The target was the regulatory subunit of cyclin-dependent kinases, of fungal origin, with the sequence: MSYSQPRPRELTPQEKERIFSFREKYYYSPRYSDDHYEYRHVALPRELLKLIPSDYFTENGTFKILTEEEWRGQLGITQSLGWAHYDCHAPEPHILLFRRAKN

The starting binder was a 121-residue nanobody: QVQLVETGGGSVQAGDSLTLSCAASERLESSFSVGWYRQVPGKEREPVAALYWSGDFINYADSVEGRFTISRDNAKNTMYLRMSSLKPEDTAVYYCAAYVPVPGGRLKTYWGQGTQVTVSS

This is the structural model for those sequences.
Amino acid sequence: MSYSQPRPRELTPQEKERIFSFREKYYYSPRYSDDHYEYRHVALPRELLKLIPSDYFTENGTFKILTEEEWRGQLGITQSLGWAHYDCHAPEPHILLFRRAKN
Amino acid sequence: QVQLVETGGGSVQAGDSLTLSCAASERLESSFSVGWYRQVPGKEREPVAALYWSGDFINYADSVEGRFTISRDNAKNTMYLRMSSLKPEDTAVYYCAAYVPVPGGRLKTYWGQGTQVTVSS
């Protein structure tokens, strides 16, 4: 997957502390699959969007496609290895779409 | 193909309560999320309340929190919006929506036709 440039900055320790306090409110959907991928979607609390630096978002207000360090390391989304953020749900910008190759 | 039909709209006085219903042609608990939106003419459709897959995760717009309650009855395949302490500002067409996973990992959005709620002072 090719990521857009430039990349969003790292969060400050204070920003990370605030954002991570919302982790209990992250919603992780059940998984589903097709012939090639498993899928899972994650919804963040809408109030979190105001706390995340604007360079994490496109001009349309949806998330950029995030690297694992960005969604796991900076935003505190916790899931097993191999998941990749591949899209967002435009009507609901706080929903991130993840997939993982089967096997 | 999911079909959604809203009922329960009408005209009421400020301070009254009203309950909207949304009947679905497919199981609502299979959706990633279901919810209510509203639209005033000339403005964009705005979210009001959303209920996610498990039913235990709920999100409300700030303007309605504490006054509106979203719920789902899986046996009747129906979602509800209980609106209390209604204000003239709540006047709008109310739509139910469902976001359903489809092959390829996308979410497809289904909308109802809308039901008018009018709140007089």
């Amino acid at each position: 997957m090719s990521y857009s440039q430039p990349r969003p900055r790292e969060l400050t320790p204070q920003e990370k502390e605030r954002i991570f306090s919302f982790r209990e409110k992250y919603y992780y959907s059940p998984r589903y699959s097709d012939d090639h991928y498993e899928y899972r979607h994650v919804a963040l609390p809408r109030e979190l969007l105001k706390l995340i630096p604007s360079d994490y978002f496109t001009e349309n207000g949806t998330f950029k496609i995030l690297t694992e360090e960005e969604w796991r390391g900076q935003l505190g989304i916790t899931q097993s290895l191999g998941w990749a953020h591949y899209d967002c749900h435009a009507p609901e910008p706080h929903i991130l779409l993840f997939r993982r190759a089967k096997n | 193909q999911v079909q959604l039909v809203e009922t329960g709209g009408g005209s009421v006085q400020a301070g009254d309560s009203l309950t909207l219903s949304c009947a679905a042609s497919e199981r609502l608990e299979s959706s990633f999320s279901v919810g209510w939106y509203r639209q005033v003419p000339g403005k964009e459709r705005e979210p009001v309340a959303a209920l996610y897959w498990s039913g235990d995760f709920i999100n409300y717009a700030d303007s309605v929190e504490g006054r509106f309650t979203i719920s789902r009855d899986n046996a009747k395949n129906t979602m509800y919006l209980r609106m209390s302490s209604l204000k003239p500002e709540d006047t709008a067409v109310y739509y139910c929506a469902a976001y359903v996973p489809v092959p390829g990992g996308r979410l497809k959005t289904y909308w109802g036709q809308g039901t008018q709620v009018t709140v007089s002072s």

The site spanned target strand residues H41, A43, I95 and L97, bordered by loops bearing Y27, P30, Y32, H89 and E92. Binder residues F32 (CDR1) and L107 (CDR3) lay against the strands, while the aromatic residues of CDR2 gathered around target Y27. Numbering is sequential along each chain and follows no antibody scheme. All structures and binding outcomes were predicted, not measured.

In the first step, grafting N59D/Y99I onto the starting design left its predicted grip about the same, and neither mutation was kept. Binder Y99 in CDR3 had rested against target H89 and E92, while N59 in CDR2 grazed target R46. The variant could not be placed reliably, so its contacts offered no explanation.

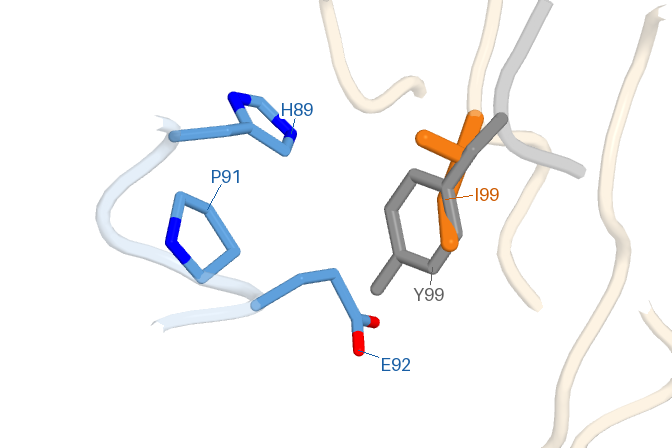
Binder Y99I is shown near target H89, P91 and E92, with the old side chain gray, the new one orange and target residues blue. Throughout, dashed lines are the polar contacts of just the one model drawn; the text counts only contacts that most of the models share.

The F32Y/L107Y variant was predicted to bind less avidly than the current lead, still the starting design. Binder F32 had contacted target Y27, S29, H41, A43 and I95, and binder L107 had met H41, H89 and L97. The tyrosines may have been too large or polar for these surfaces, although no dependable pose emerged.

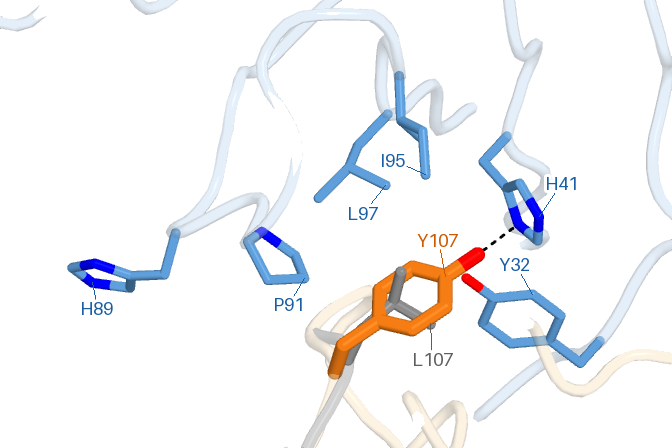
Binder L107Y is shown with target Y32, H41, H89, P91, I95 and L97.

The F32L/R106D variant bound worse in the model, with an uncertain pose. It gave up both the aromatic ring at binder position 32 and the CDR3 arginine that had formed a salt bridge with target D87. An aspartate facing D87 could be repelled, but either mutation might have been responsible.

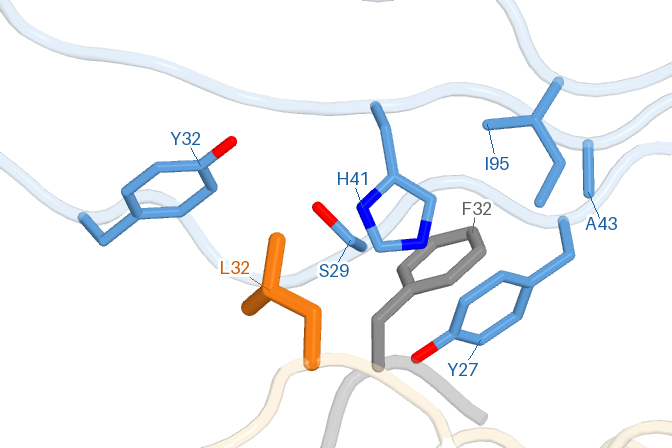
Binder F32L is shown with target Y27, S29, Y32, H41, A43 and I95.

When S31T/Y99T was introduced, predicted binding improved greatly, and the variant became the current lead. Where binder Y99 had leaned on target H89 and E92, threonine stayed against E92 and hydrogen-bonded to it. A short side chain bearing a hydroxyl plausibly suited that carboxylate. Binder position 31 in CDR1 made no persistent contact before or after, though its contribution could not be excluded.

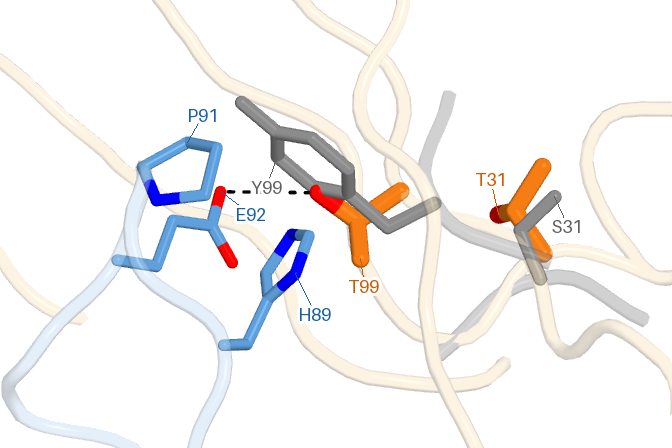
Binder S31T/Y99T is shown with target H89, P91 and E92.

The computed verdict on P101E/L107I was sharply reduced binding. In CDR3, P101 had lain against target Y32, and L107 against target H41, H89, I95 and L97, with a backbone hydrogen bond to H89. No reliable pose was obtained. Exchanging a rigid proline for a charged residue, or moving the leucine's branch closer to the backbone, may have disturbed the loop.

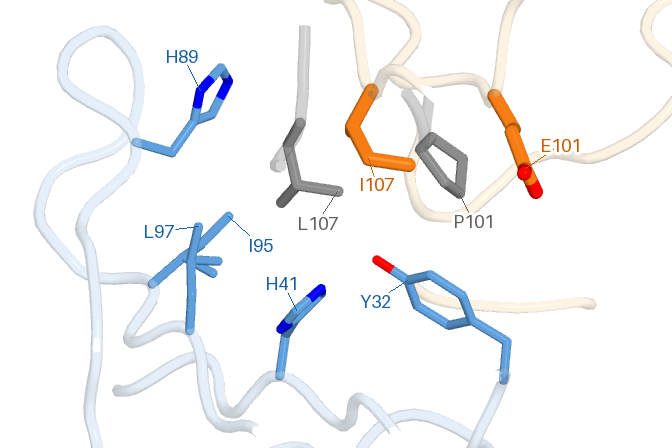
Binder P101E/L107I is overlaid on the earlier design's pose, with target Y32, H41, H89, I95 and L97.

The sequence containing S33D/L107I was predicted to bind far more loosely, and its placement was unresolved. Binder S33 in CDR1 had brushed target E92, so aspartate could have brought like charges together. The recurrence of L107I in another large loss also suggested that isoleucine could not reproduce leucine's packing.

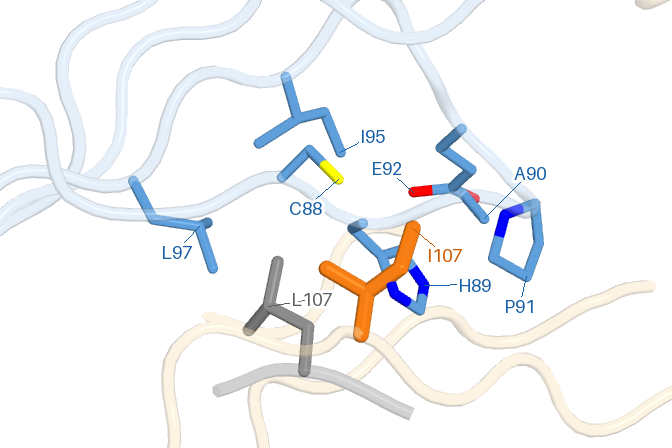
Binder L107I is overlaid on the earlier design's pose, with target C88, H89, A90, P91, E92, I95 and L97.

Grafting L28F/W53L onto the current lead improved its modelled grip, and both mutations were carried forward. Binder W53 in CDR2 had rested on target P30, whereas leucine only skimmed target Y27. Binder position 28 in CDR1 had no lasting contact in either form. The contacts therefore did not explain the gain.

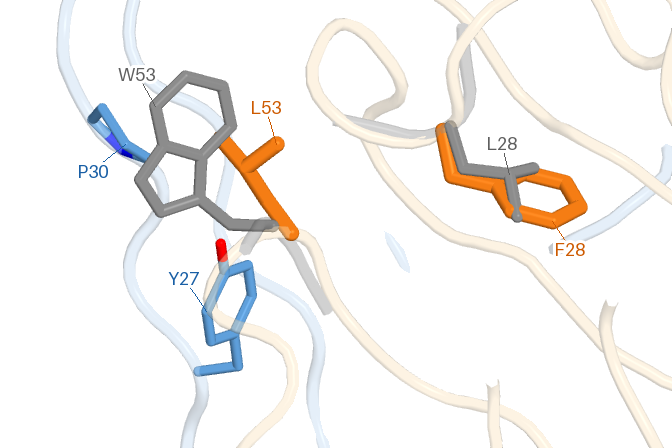
Binder L28F/W53L is shown with target Y27 and P30.

The D56G/I58T variant was expected to bind more avidly than the current lead, and replaced it. Neither CDR2 position engaged the target consistently before or after. Glycine removes a charge and permits more backbone conformations, so an indirect effect on the loop was conceivable, but it could not be separated from that of threonine.

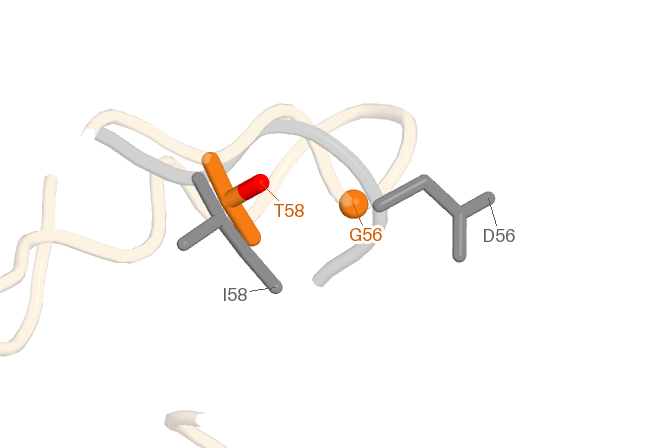
Binder D56G/I58T is shown with no target residue close enough to be drawn.

The S54Q/G105F variant bound far worse in the prediction and had no trustworthy pose. Binder S54 had touched target Y27 and P30, with a backbone hydrogen bond to Y27, while the backbone of binder G105 bonded to target H41 and Y86. Glycine probably allowed CDR3 a close approach that phenylalanine would obstruct, although glutamine may also have contributed.

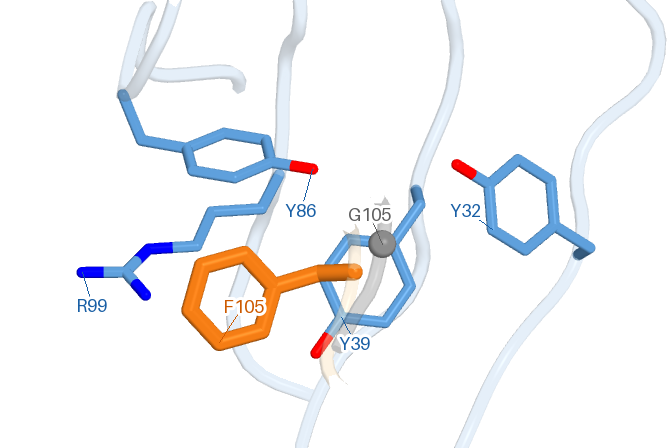
Binder G105F is shown with target Y32, Y39, Y86 and R99.

When F32Y/K108R was introduced, computed binding weakened greatly. Binder F32 had nestled among target Y27, S29, H41 and I95, but tyrosine held no stable contact. At binder position 108, lysine and arginine alike only grazed target H89. This pointed to the added hydroxyl, which is costly to bury without a partner, as the likelier cause.

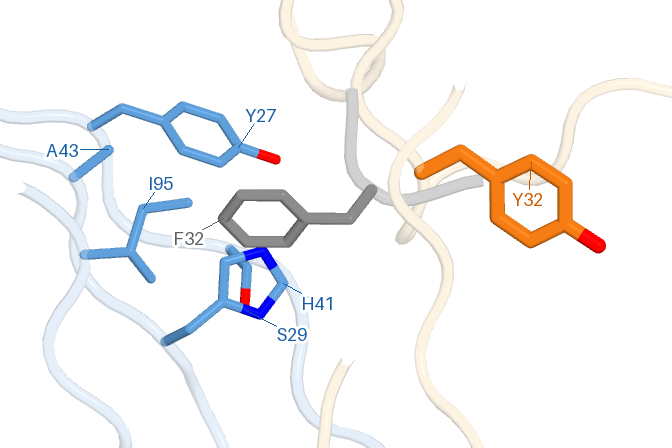
Binder F32Y is shown with target Y27, S29, H41, A43 and I95.

The verdict on L107W/T109L was a large reduction in predicted binding, with no reliable pose. Tryptophan may have overfilled the space that binder L107 occupied against target H41, H89, I95 and L97. Binder T109 had hydrogen-bonded to target H89 and E92, which a leucine side chain cannot do.

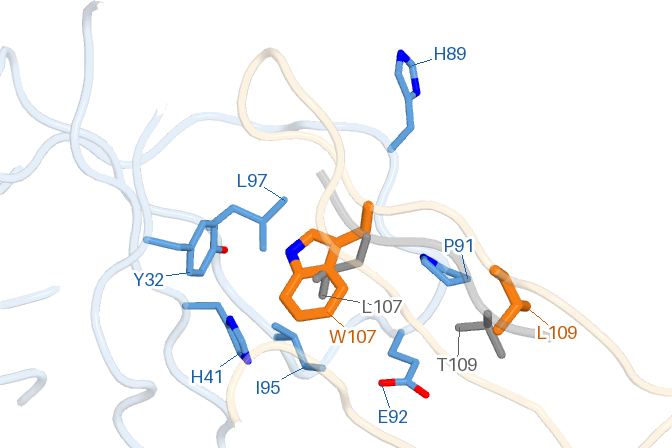
Binder L107W/T109L is shown with target Y32, H41, H89, P91, E92, I95 and L97.

The sequence containing S54W/F57Q bound about as tightly in the model and was not adopted. Binder W54 preserved serine's backbone hydrogen bond to target Y27 and its packing against Y27 and P30, suggesting room for a large side chain. Binder Q57 stayed against Y27, as phenylalanine had, and added a hydrogen bond to the backbone of target K25, without net benefit to the pair.

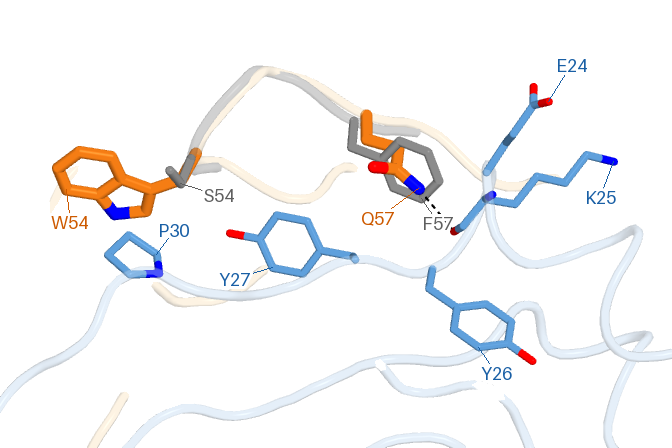
Binder S54W/F57Q is shown with target E24, K25, Y26, Y27 and P30.

Grafting S33R/L107D onto the current lead greatly loosened its predicted grip and left the pose undetermined. Aspartate at binder position 107 would put a charge against target I95 and L97, a probable penalty. Arginine at binder position 33 might have complemented target E92, which serine had lightly touched, but no rescue was evident.

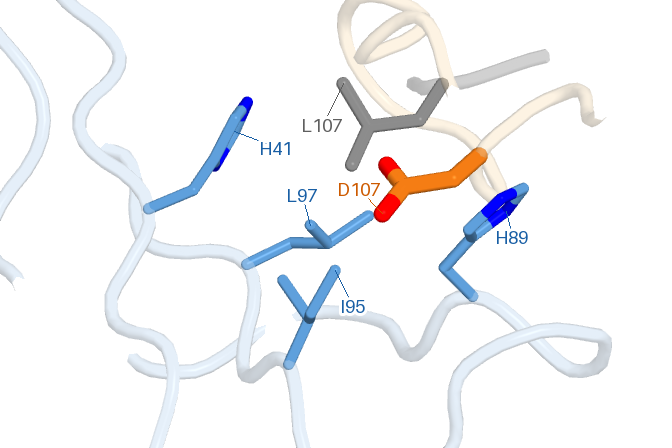
Binder L107D is overlaid on the earlier design's pose, with target H41, H89, I95 and L97.

The E29D/F57Y variant was predicted to bind less avidly than the current lead. Binder Y57 retained phenylalanine's contact with target Y27 and also reached K25, while binder position 29 in CDR1 made no sustained contact in either form. The contacts did not account for the loss.

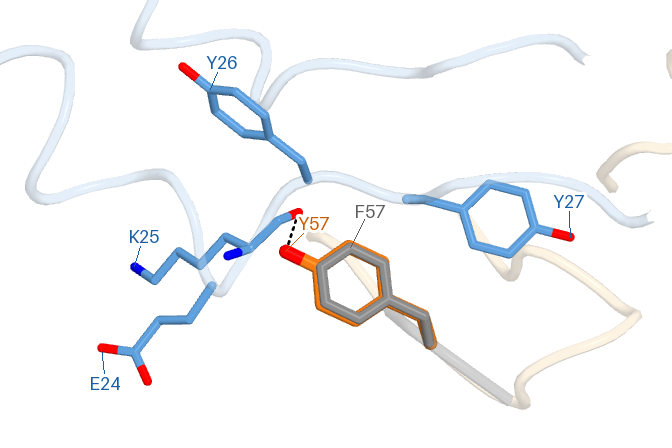
Binder F57Y is shown with target E24, K25, Y26 and Y27.

The S30R/F57Y variant also bound worse in the model. Binder position 30 had no persistent contact before or after, and Y57 lay against target Y27 as F57 had. Two losses sharing F57Y cast suspicion on the tyrosine, although polarity alone seemed an unlikely reason, since the variant with glutamine there had been tolerated.

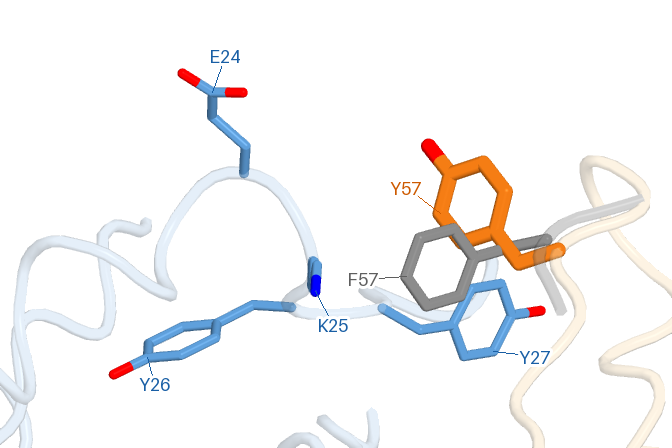
Binder F57Y is shown beside target E24, K25, Y26 and Y27.

When L107V/K108L was introduced, predicted binding weakened greatly, and the variant could not be positioned with confidence. Valine may have been too short to span target H41, H89, I95 and L97 as leucine had. Binder K108 had only brushed H89, but the loss of its charge could also have mattered.

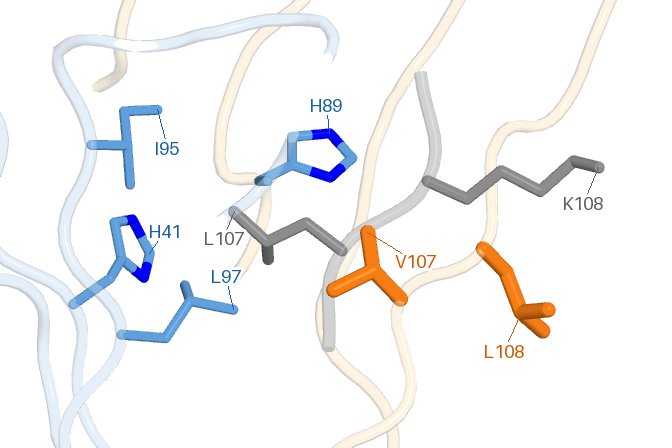
Binder L107V/K108L is shown with target H41, H89, I95 and L97.

The best design overall arose in the eighth step and carried L28F/S31T/W53L/D56G/I58T/Y99T. It had a confidently modelled interface and was predicted to bind far better than the start.

Its sequence was: QVQLVETGGGSVQAGDSLTLSCAASERFESTFSVGWYRQVPGKEREPVAALYLSGGFTNYADSVEGRFTISRDNAKNTMYLRMSSLKPEDTAVYYCAATVPVPGGRLKTYWGQGTQVTVSS

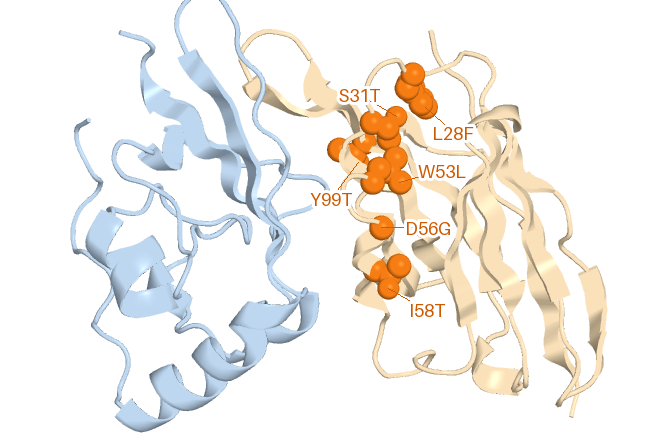
The final complex is shown with the target pale blue, the binder pale orange and side chains that differ from the start as orange spheres.

Taken together, the predictions favored a closely fitted nonpolar center, with binder F32 against target Y27, S29, H41 and I95, and binder L107 against H41, H89, I95 and L97. Beside it they favored small hydroxyl-bearing residues, with binder T99 bonding to target E92 and binder T109 to both H89 and E92. Binder G105 supplied backbone bonds to target H41 and Y86, and binder P101 met target Y32. In CDR2, Y52, S54 and F57 surrounded target Y27, with Y52 also bonding to target H94, while framework Y37 and P47 engaged target R46. Binder positions 53 and 54 appeared comparatively permissive in size.

The predictions argued against tyrosine or leucine at binder position 32, tyrosine at 57, bulk at 105, and aromatic, beta-branched or acidic replacements for L107. Because the mutations always came in pairs, each preference remained an inference, best supported at binder positions 32 and 107, where every variant tried lowered predicted binding.